Client: The target is a DUF721 domain-containing protein from candidate bacterial phyla, possibly just one domain, and the site is a mostly helical surface.

Target sequence: MKHFSELISKFLQKQGLNKEAYASLILEKTRIILSDHFGDEVFQFCTVKKYQNKKVFISTTSSSWKQTLHSHSSSFLLLIQSEFPKEKIKEIIVH

Starting nanobody: QVQLVESGGGLVQAGGSLRLSCAASGRTSSIASMGWFRQAPGKERDIVAAISGKSGRTYYADSVKGRFTISRDNAKNTVYLQMNSLKPEDTAVYYCNAPYRASSSGPPSDSWGQGTQVTVSS

Predicted starting complex, target first:
Amino acid sequence: MKHFSELISKFLQKQGLNKEAYASLILEKTRIILSDHFGDEVFQFCTVKKYQNKKVFISTTSSSWKQTLHSHSSSFLLLIQSEFPKEKIKEIIVH
Amino acid sequence: QVQLVESGGGLVQAGGSLRLSCAASGRTSSIASMGWFRQAPGKERDIVAAISGKSGRTYYADSVKGRFTISRDNAKNTVYLQMNSLKPEDTAVYYCNAPYRASSSGPPSDSWGQGTQVTVSS
């Protein structure tokens, strides 16, 4: 039945899509913060990888960018937390 | 490279207002953003507010949202921090910060001002 199947699908999407959509919003805000602070050039060297276990993961193969991201990680964390206060984001991991 | 000079700090009673200024000079075309940090005695230096030069987006720490406003005068290469409804816990040295590019191949370096004291009495 279309109505019953549609109701089940909407419920499952709401539970699953809200988690995935929320994680995607956190990652996108992180990219915007990085771009606003460093300029778009940051993405030639760094990748915002994933949000897992309340942690945002950023990767880079550049040792100088790794050091720079480490030194700014607490500041960026505060800005991200301010945008998502209910999420209780814990940490930015730079690897 | 880039020099930052803060001004406007002082002593104010709780509930009062102050306006901080940070004038940038030198190679200011290499600045992507400017921001304010603060450091209270015995604490780490924490971000307060930031503004992107290109997008104009503003960012605030949760502790100052609704009370503080960052703004920028691009013609003067100056950012301001309007601080309203000040509380004793806002007492700190306030530092202006700007990343600047020393090299096209590396990440920007940070430039910092010398700081301006803000003291909020109860």

Consultant: All structures and binding outcomes here are computed predictions, not measurements. Numbering is sequential along each chain, without an antibody scheme. The binder's CDR2 loop gathers around target Asp36, CDR3 reaches target Phe38 and Trp65, and the framework covers target Leu78 and Leu79.

Client: How does the trial of p.Pro99Asp with p.Asp110Glu fare?

Consultant: It scores far below the start. In the original CDR3, Pro99 rests against target His37 and Asp110 hydrogen-bonds to target His72. The variant has no reliable predicted placement, so neither swap can be singled out.

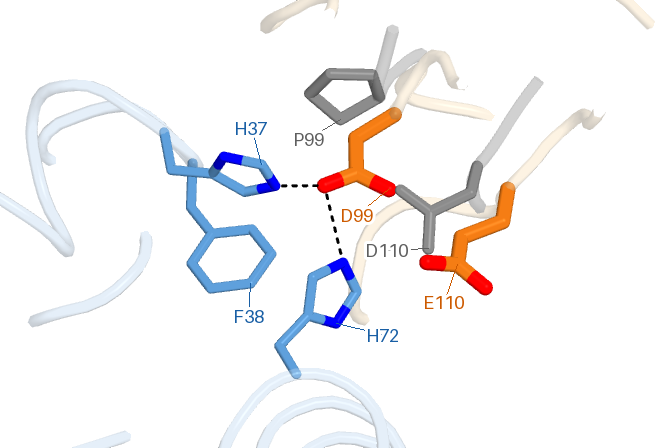
Swaps p.Pro99Asp and p.Asp110Glu by target His37, Phe38 and His72, with old side chains gray, new ones orange and target residues blue. In every panel, a dashed line is a polar contact in that particular model; a bond that most other predictions lack is treated as absent in the text.

Client: What about p.Ser52Ala with p.Asp110Lys?

Consultant: That also scores far below the start. Alanine lacks the hydroxyl that CDR2's Ser52 offers target Asp36, while lysine reverses the charge facing target His72. Either could hurt, but no dependable complex emerges.

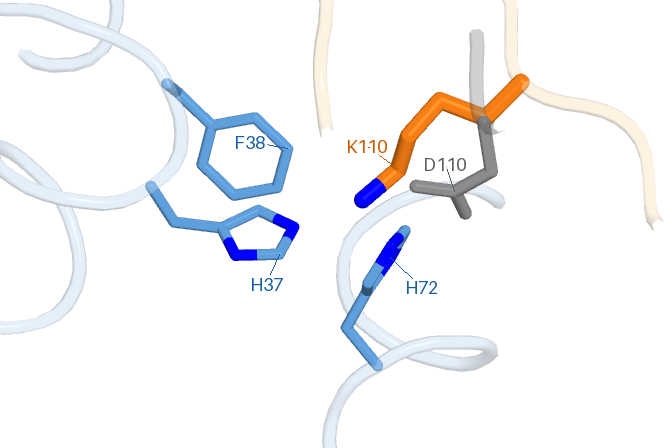
Swap p.Asp110Lys with target His37, Phe38 and His72.

Client: And p.Arg101Phe with p.Pro107Glu?

Consultant: Again the result is far below the start. In CDR3, Arg101 only grazes target Glu41, whereas Pro107 nestles against target Ser64, Trp65 and Thr68. A charge may suit that patch poorly, though the new contacts are uncertain.

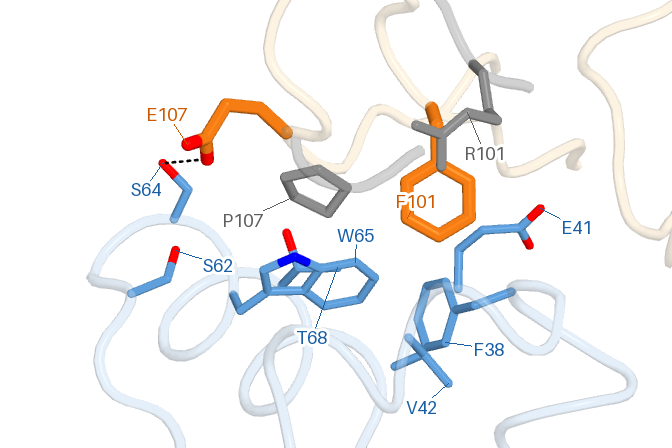
Swaps p.Arg101Phe and p.Pro107Glu with target Glu41, Ser64, Trp65 and Thr68.

Client: What comes of p.Ala32Asn with p.Ser105Lys?

Consultant: This pair scores above the start and becomes the best design so far. CDR1 position 32 skims target Asp36 through Gly39 before and after. CDR3's Lys105 brushes target Phe45, as serine does, and also Trp65. Binder Ser33 loses its hydrogen bond to target His37's backbone, so the contacts don't explain the gain.

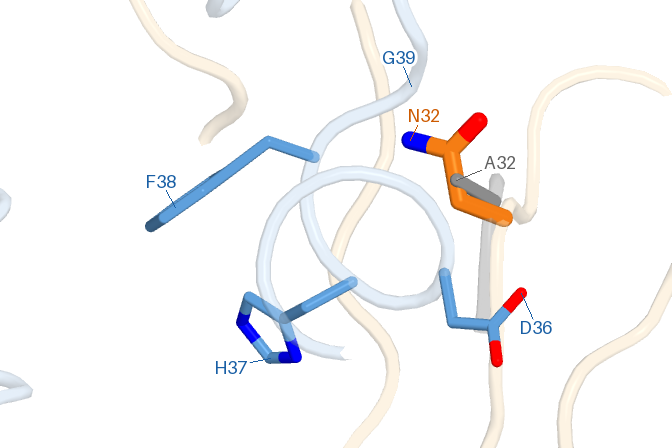
Swap p.Ala32Asn with target Asp36, His37, Phe38 and Gly39.

Client: How about p.Gly106Ile with p.Pro107Trp?

Consultant: It scores far below the best design so far. Two compact CDR3 residues beside target Trp65 become bulky, and no convincing arrangement results. Crowding or an altered loop shape is plausible.

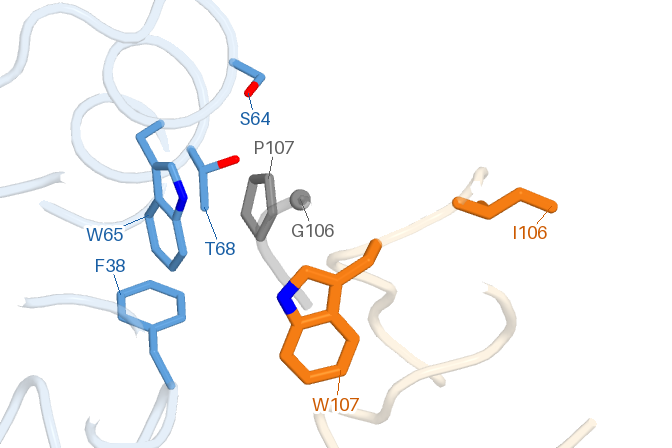
Swaps p.Gly106Ile and p.Pro107Trp, overlaid on the earlier pose, with target Ser64, Trp65 and Thr68.

Client: And p.Lys105Ser with p.Pro108Val?

Consultant: Together they score far below the best design so far. Binder position 105 returns to serine, and CDR3 loses the proline lying against target Phe38 and Trp65. Proline rings sit well on aromatic faces, but with paired swaps and no trustworthy placement, that explanation is tentative.

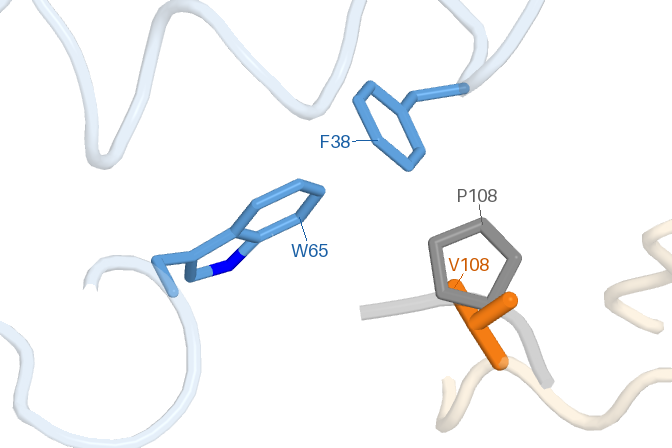
Swap p.Pro108Val, overlaid on the earlier pose, with target Phe38 and Trp65.

Client: What happens with p.Ser52Asp and p.Arg101Asp?

Consultant: The variant scores far below the best design so far. There, binder Ser52 hydrogen-bonds to target Asp36, while binder Arg101 bonds to target Phe38's backbone and forms a salt bridge with target Glu41. Both swaps bring negative charge toward acids, suggesting repulsion, although the new geometry is unresolved.

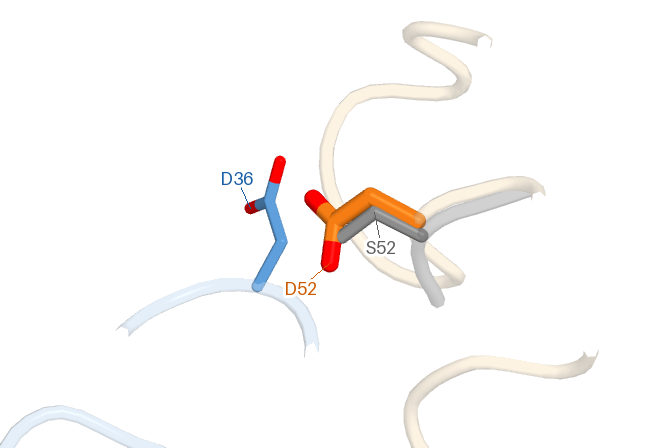
Swap p.Ser52Asp, overlaid on the earlier pose, with target Asp36.

Client: What does p.Pro99Tyr do?

Consultant: It scores above the best design so far and is kept. Where proline meets only target His37, tyrosine lies against His37, Phe38 and His72, hydrogen-bonding to the last. Its ring and hydroxyl seem well matched to this aromatic, partly polar patch. Binder Ser33 and Ala50 also settle against target His37, and binder Ser52 adds a bond to target Asp36's backbone.

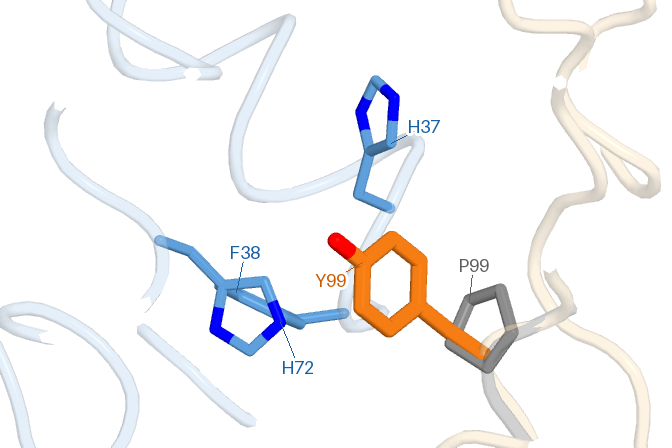
Swap p.Pro99Tyr with target His37, Phe38 and His72.

Client: And p.Ser52Asn?

Consultant: This scores below the best design so far. Asparagine keeps the hydrogen bond to target Asp36's backbone but loses the one to its side chain. Binder Ser55 loses its bond to that aspartate too, binder Lys54 its salt bridge with target Asp40, and binder Asn32 a bond it now makes to target Phe38's backbone. The larger amide apparently unsettles the surrounding network.

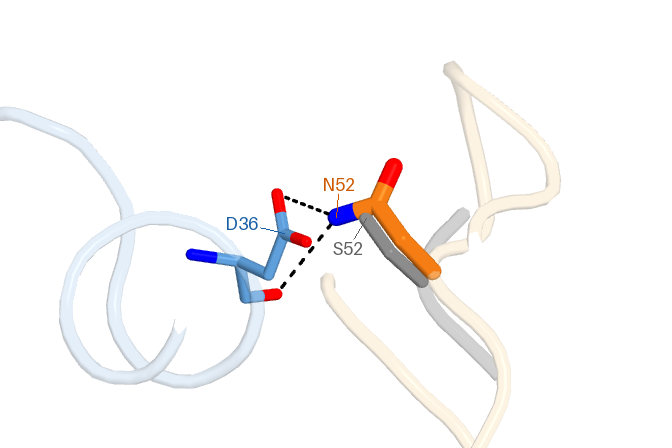
Swap p.Ser52Asn with target Asp36.

Client: How does p.Pro107Leu fare?

Consultant: Leucine scores far below the best design so far. Proline's fit against target Ser64, Trp65 and Thr68 shrinks to a glancing touch on Ser64. Despite some new contacts elsewhere, binder Ser52 and Lys65 lose hydrogen bonds to target Asp36 and Ser82, respectively. Proline's shape probably matters more than hydrophobicity alone.

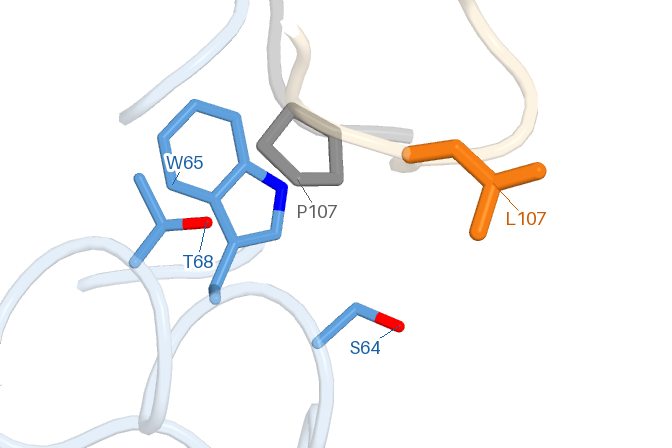
Swap p.Pro107Leu with target Ser64, Trp65 and Thr68.

Client: What about p.Ser55Thr with p.Tyr59Ser?

Consultant: That trial scores below the best design so far. Both original CDR2 residues hydrogen-bond to target Asp36, and neither replacement does. Tyrosine also spans target Ile33, Asp36, His37 and Leu79, while serine reaches only Leu79. Binder Ser52 loses its bonds to the aspartate as well, so a thinner network likely contributes.

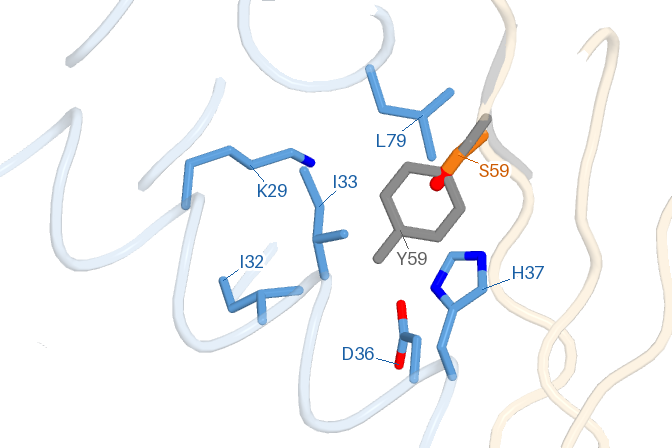
Swap p.Tyr59Ser with target Ile33, Asp36, His37 and Leu79.

Client: And p.Ser52Asp alone?

Consultant: Alone, it scores far below the best design so far. The hydroxyl bonding to target Asp36 gives way to a carboxylate, and no credible complex is predicted. This swap is sufficient to do harm, probably by setting like charges together.

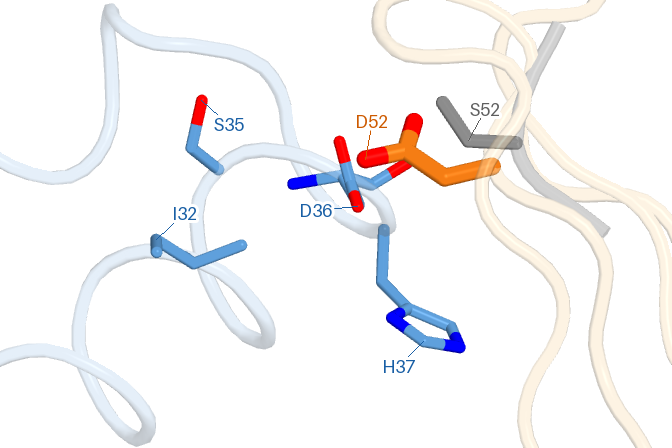
Swap p.Ser52Asp, overlaid on the earlier pose, with target Ile32, Ser35, Asp36 and His37.

Client: Where does p.Ser33Gln land?

Consultant: It scores below the best design so far. CDR1's serine leans on target His37; glutamine adds a hydrogen bond there and touches target Asp36. However, binder Ala50 and Tyr59 lose contact with that histidine, and binder Ser52 loses its bond to the aspartate's backbone. The longer chain may displace its neighbours.

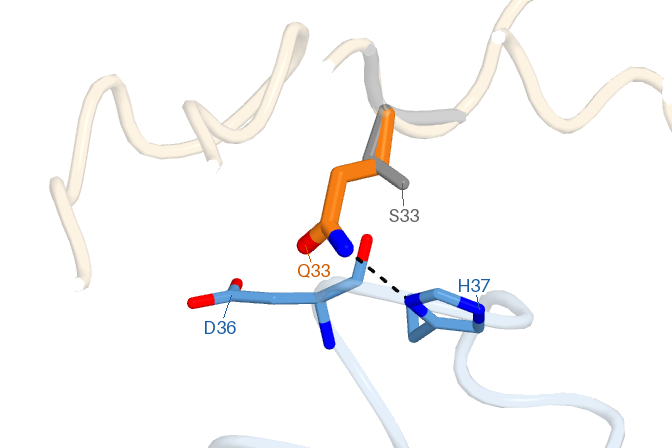
Swap p.Ser33Gln with target Asp36 and His37.

Client: What of p.Ser55Asn with p.Tyr59Asn?

Consultant: The pair scores below the best design so far. Binder Asn59 still bonds to target Asp36 and meets target Leu79, but lacks tyrosine's wider coverage. Binder positions 52 and 55 stop hydrogen-bonding to the aspartate. New links elsewhere, including a salt bridge from framework Lys65 to target Glu83, apparently cannot compensate.

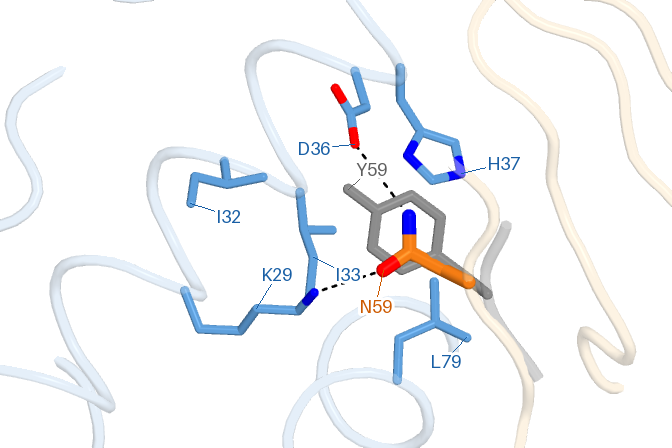
Swap p.Tyr59Asn with target Ile33, Asp36, His37 and Leu79.

Client: And p.Tyr99Trp?

Consultant: Tryptophan scores far below the best design so far. Tyrosine fits among target His37, Phe38 and His72, whereas this variant cannot be placed reliably. The double ring may be too large, and it lacks tyrosine's hydroxyl.

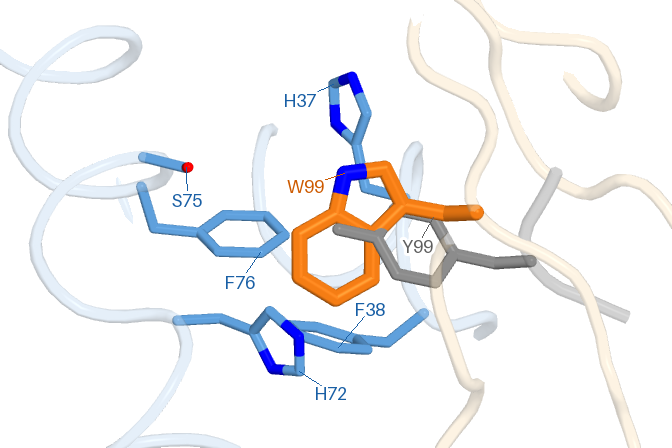
Swap p.Tyr99Trp, overlaid on the earlier pose, with target His37, Phe38 and His72.

Client: How about p.Asn32Leu with p.Ser109Gly?

Consultant: This scores above the best design so far, and both swaps carry forward. Binder position 32 trades a hydrogen bond to target Phe38's backbone for packing against that residue, and binder Ser33 regains its bond to target His37's backbone. CDR3 position 109 has no lasting target contact either way. Nonpolar packing or glycine's flexibility could help; the trial doesn't separate them.

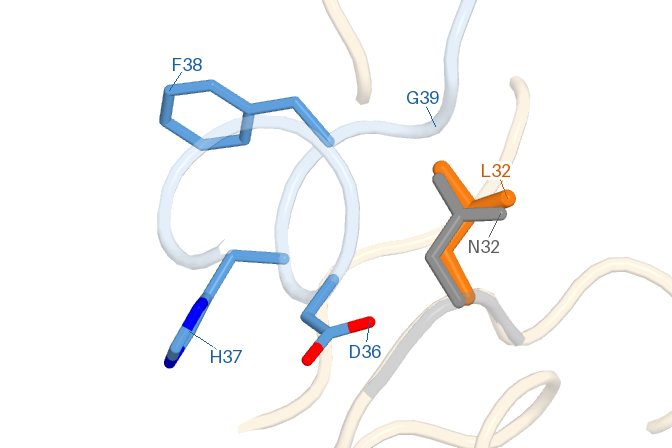
Swap p.Asn32Leu with target Asp36, His37, Phe38 and Gly39.

Client: What does p.Pro107Leu do in this background?

Consultant: It scores far below the best design so far. Leucine holds none of proline's contacts with target Ser64, Trp65 and Thr68. The binder shifts, and its Ser33 and Tyr99 lose hydrogen bonds to target His37 and His72, respectively, suggesting that proline helps position the wider interface.

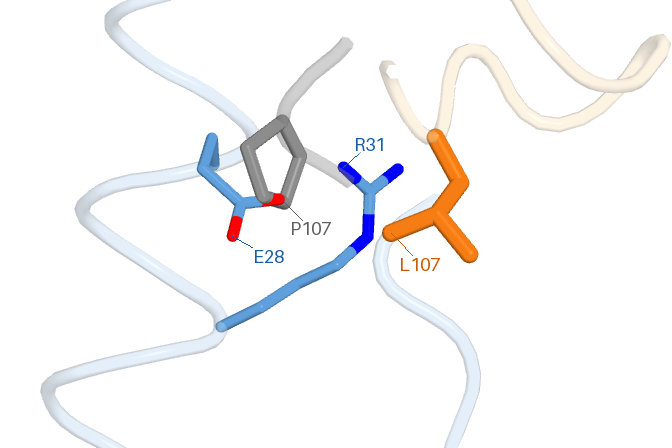
Swap p.Pro107Leu, with the old binder overlaid on the new pose, and target Glu28 and Arg31.

Client: And p.Leu32Asn with p.Pro107Leu?

Consultant: That combination scores far below the best design so far. It replaces both the leucine against target Phe38 and the proline against target Trp65, leaving no dependable placement. Since p.Pro107Leu does harm by itself, it is the likelier cause.

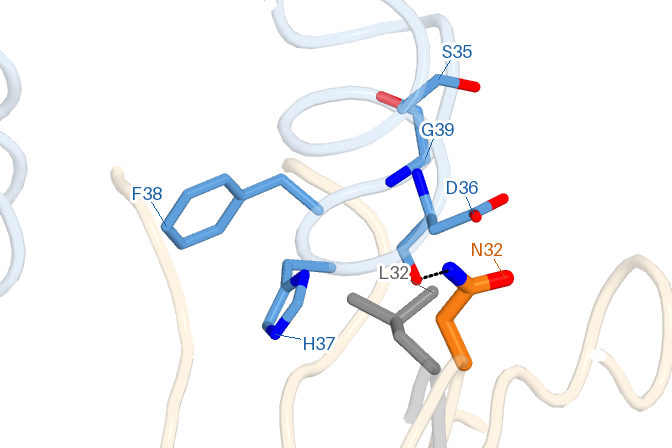
Swap p.Leu32Asn with target Asp36, His37, Phe38 and Gly39.

Client: Which design is best overall?

Consultant: The one carrying p.Ala32Leu, p.Pro99Tyr, p.Ser105Lys and p.Ser109Gly. It scores far above the start, with a confidently predicted interface.

Its sequence: QVQLVESGGGLVQAGGSLRLSCAASGRTSSILSMGWFRQAPGKERDIVAAISGKSGRTYYADSVKGRFTISRDNAKNTVYLQMNSLKPEDTAVYYCNAYYRASSKGPPGDSWGQGTQVTVSS

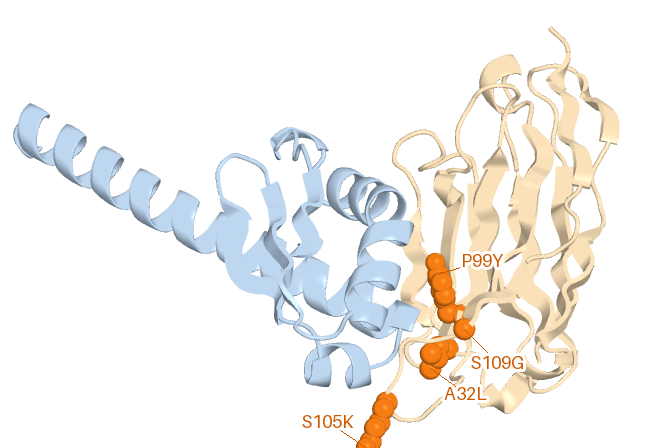
The final complex, with the target pale blue, the binder pale orange and side chains differing from the start as orange spheres.

Client: What does this target want from a binder?

Consultant: Around target Asp36, the predictions favor small hydroxyl donors at binder positions 52 and 55 and tyrosine at 59, though those last two change only together. Binder Lys54, Arg57 and Arg101 supply positive partners for target Asp40, Asp36 and Glu41.

Against target His37, Phe38 and His72, they favor binder Tyr99, with a small Ser33 nearby and possibly a nonpolar Leu32. Beside target Trp65, they favor binder Pro107 and, less certainly, Pro108. Framework Ile47 and Lys65 add contacts with target Leu79 and Ser82, but remain untested.

The predictions argue against an acid or amide at binder position 52, glutamine at 33, tryptophan at 99, and replacing the proline at 107.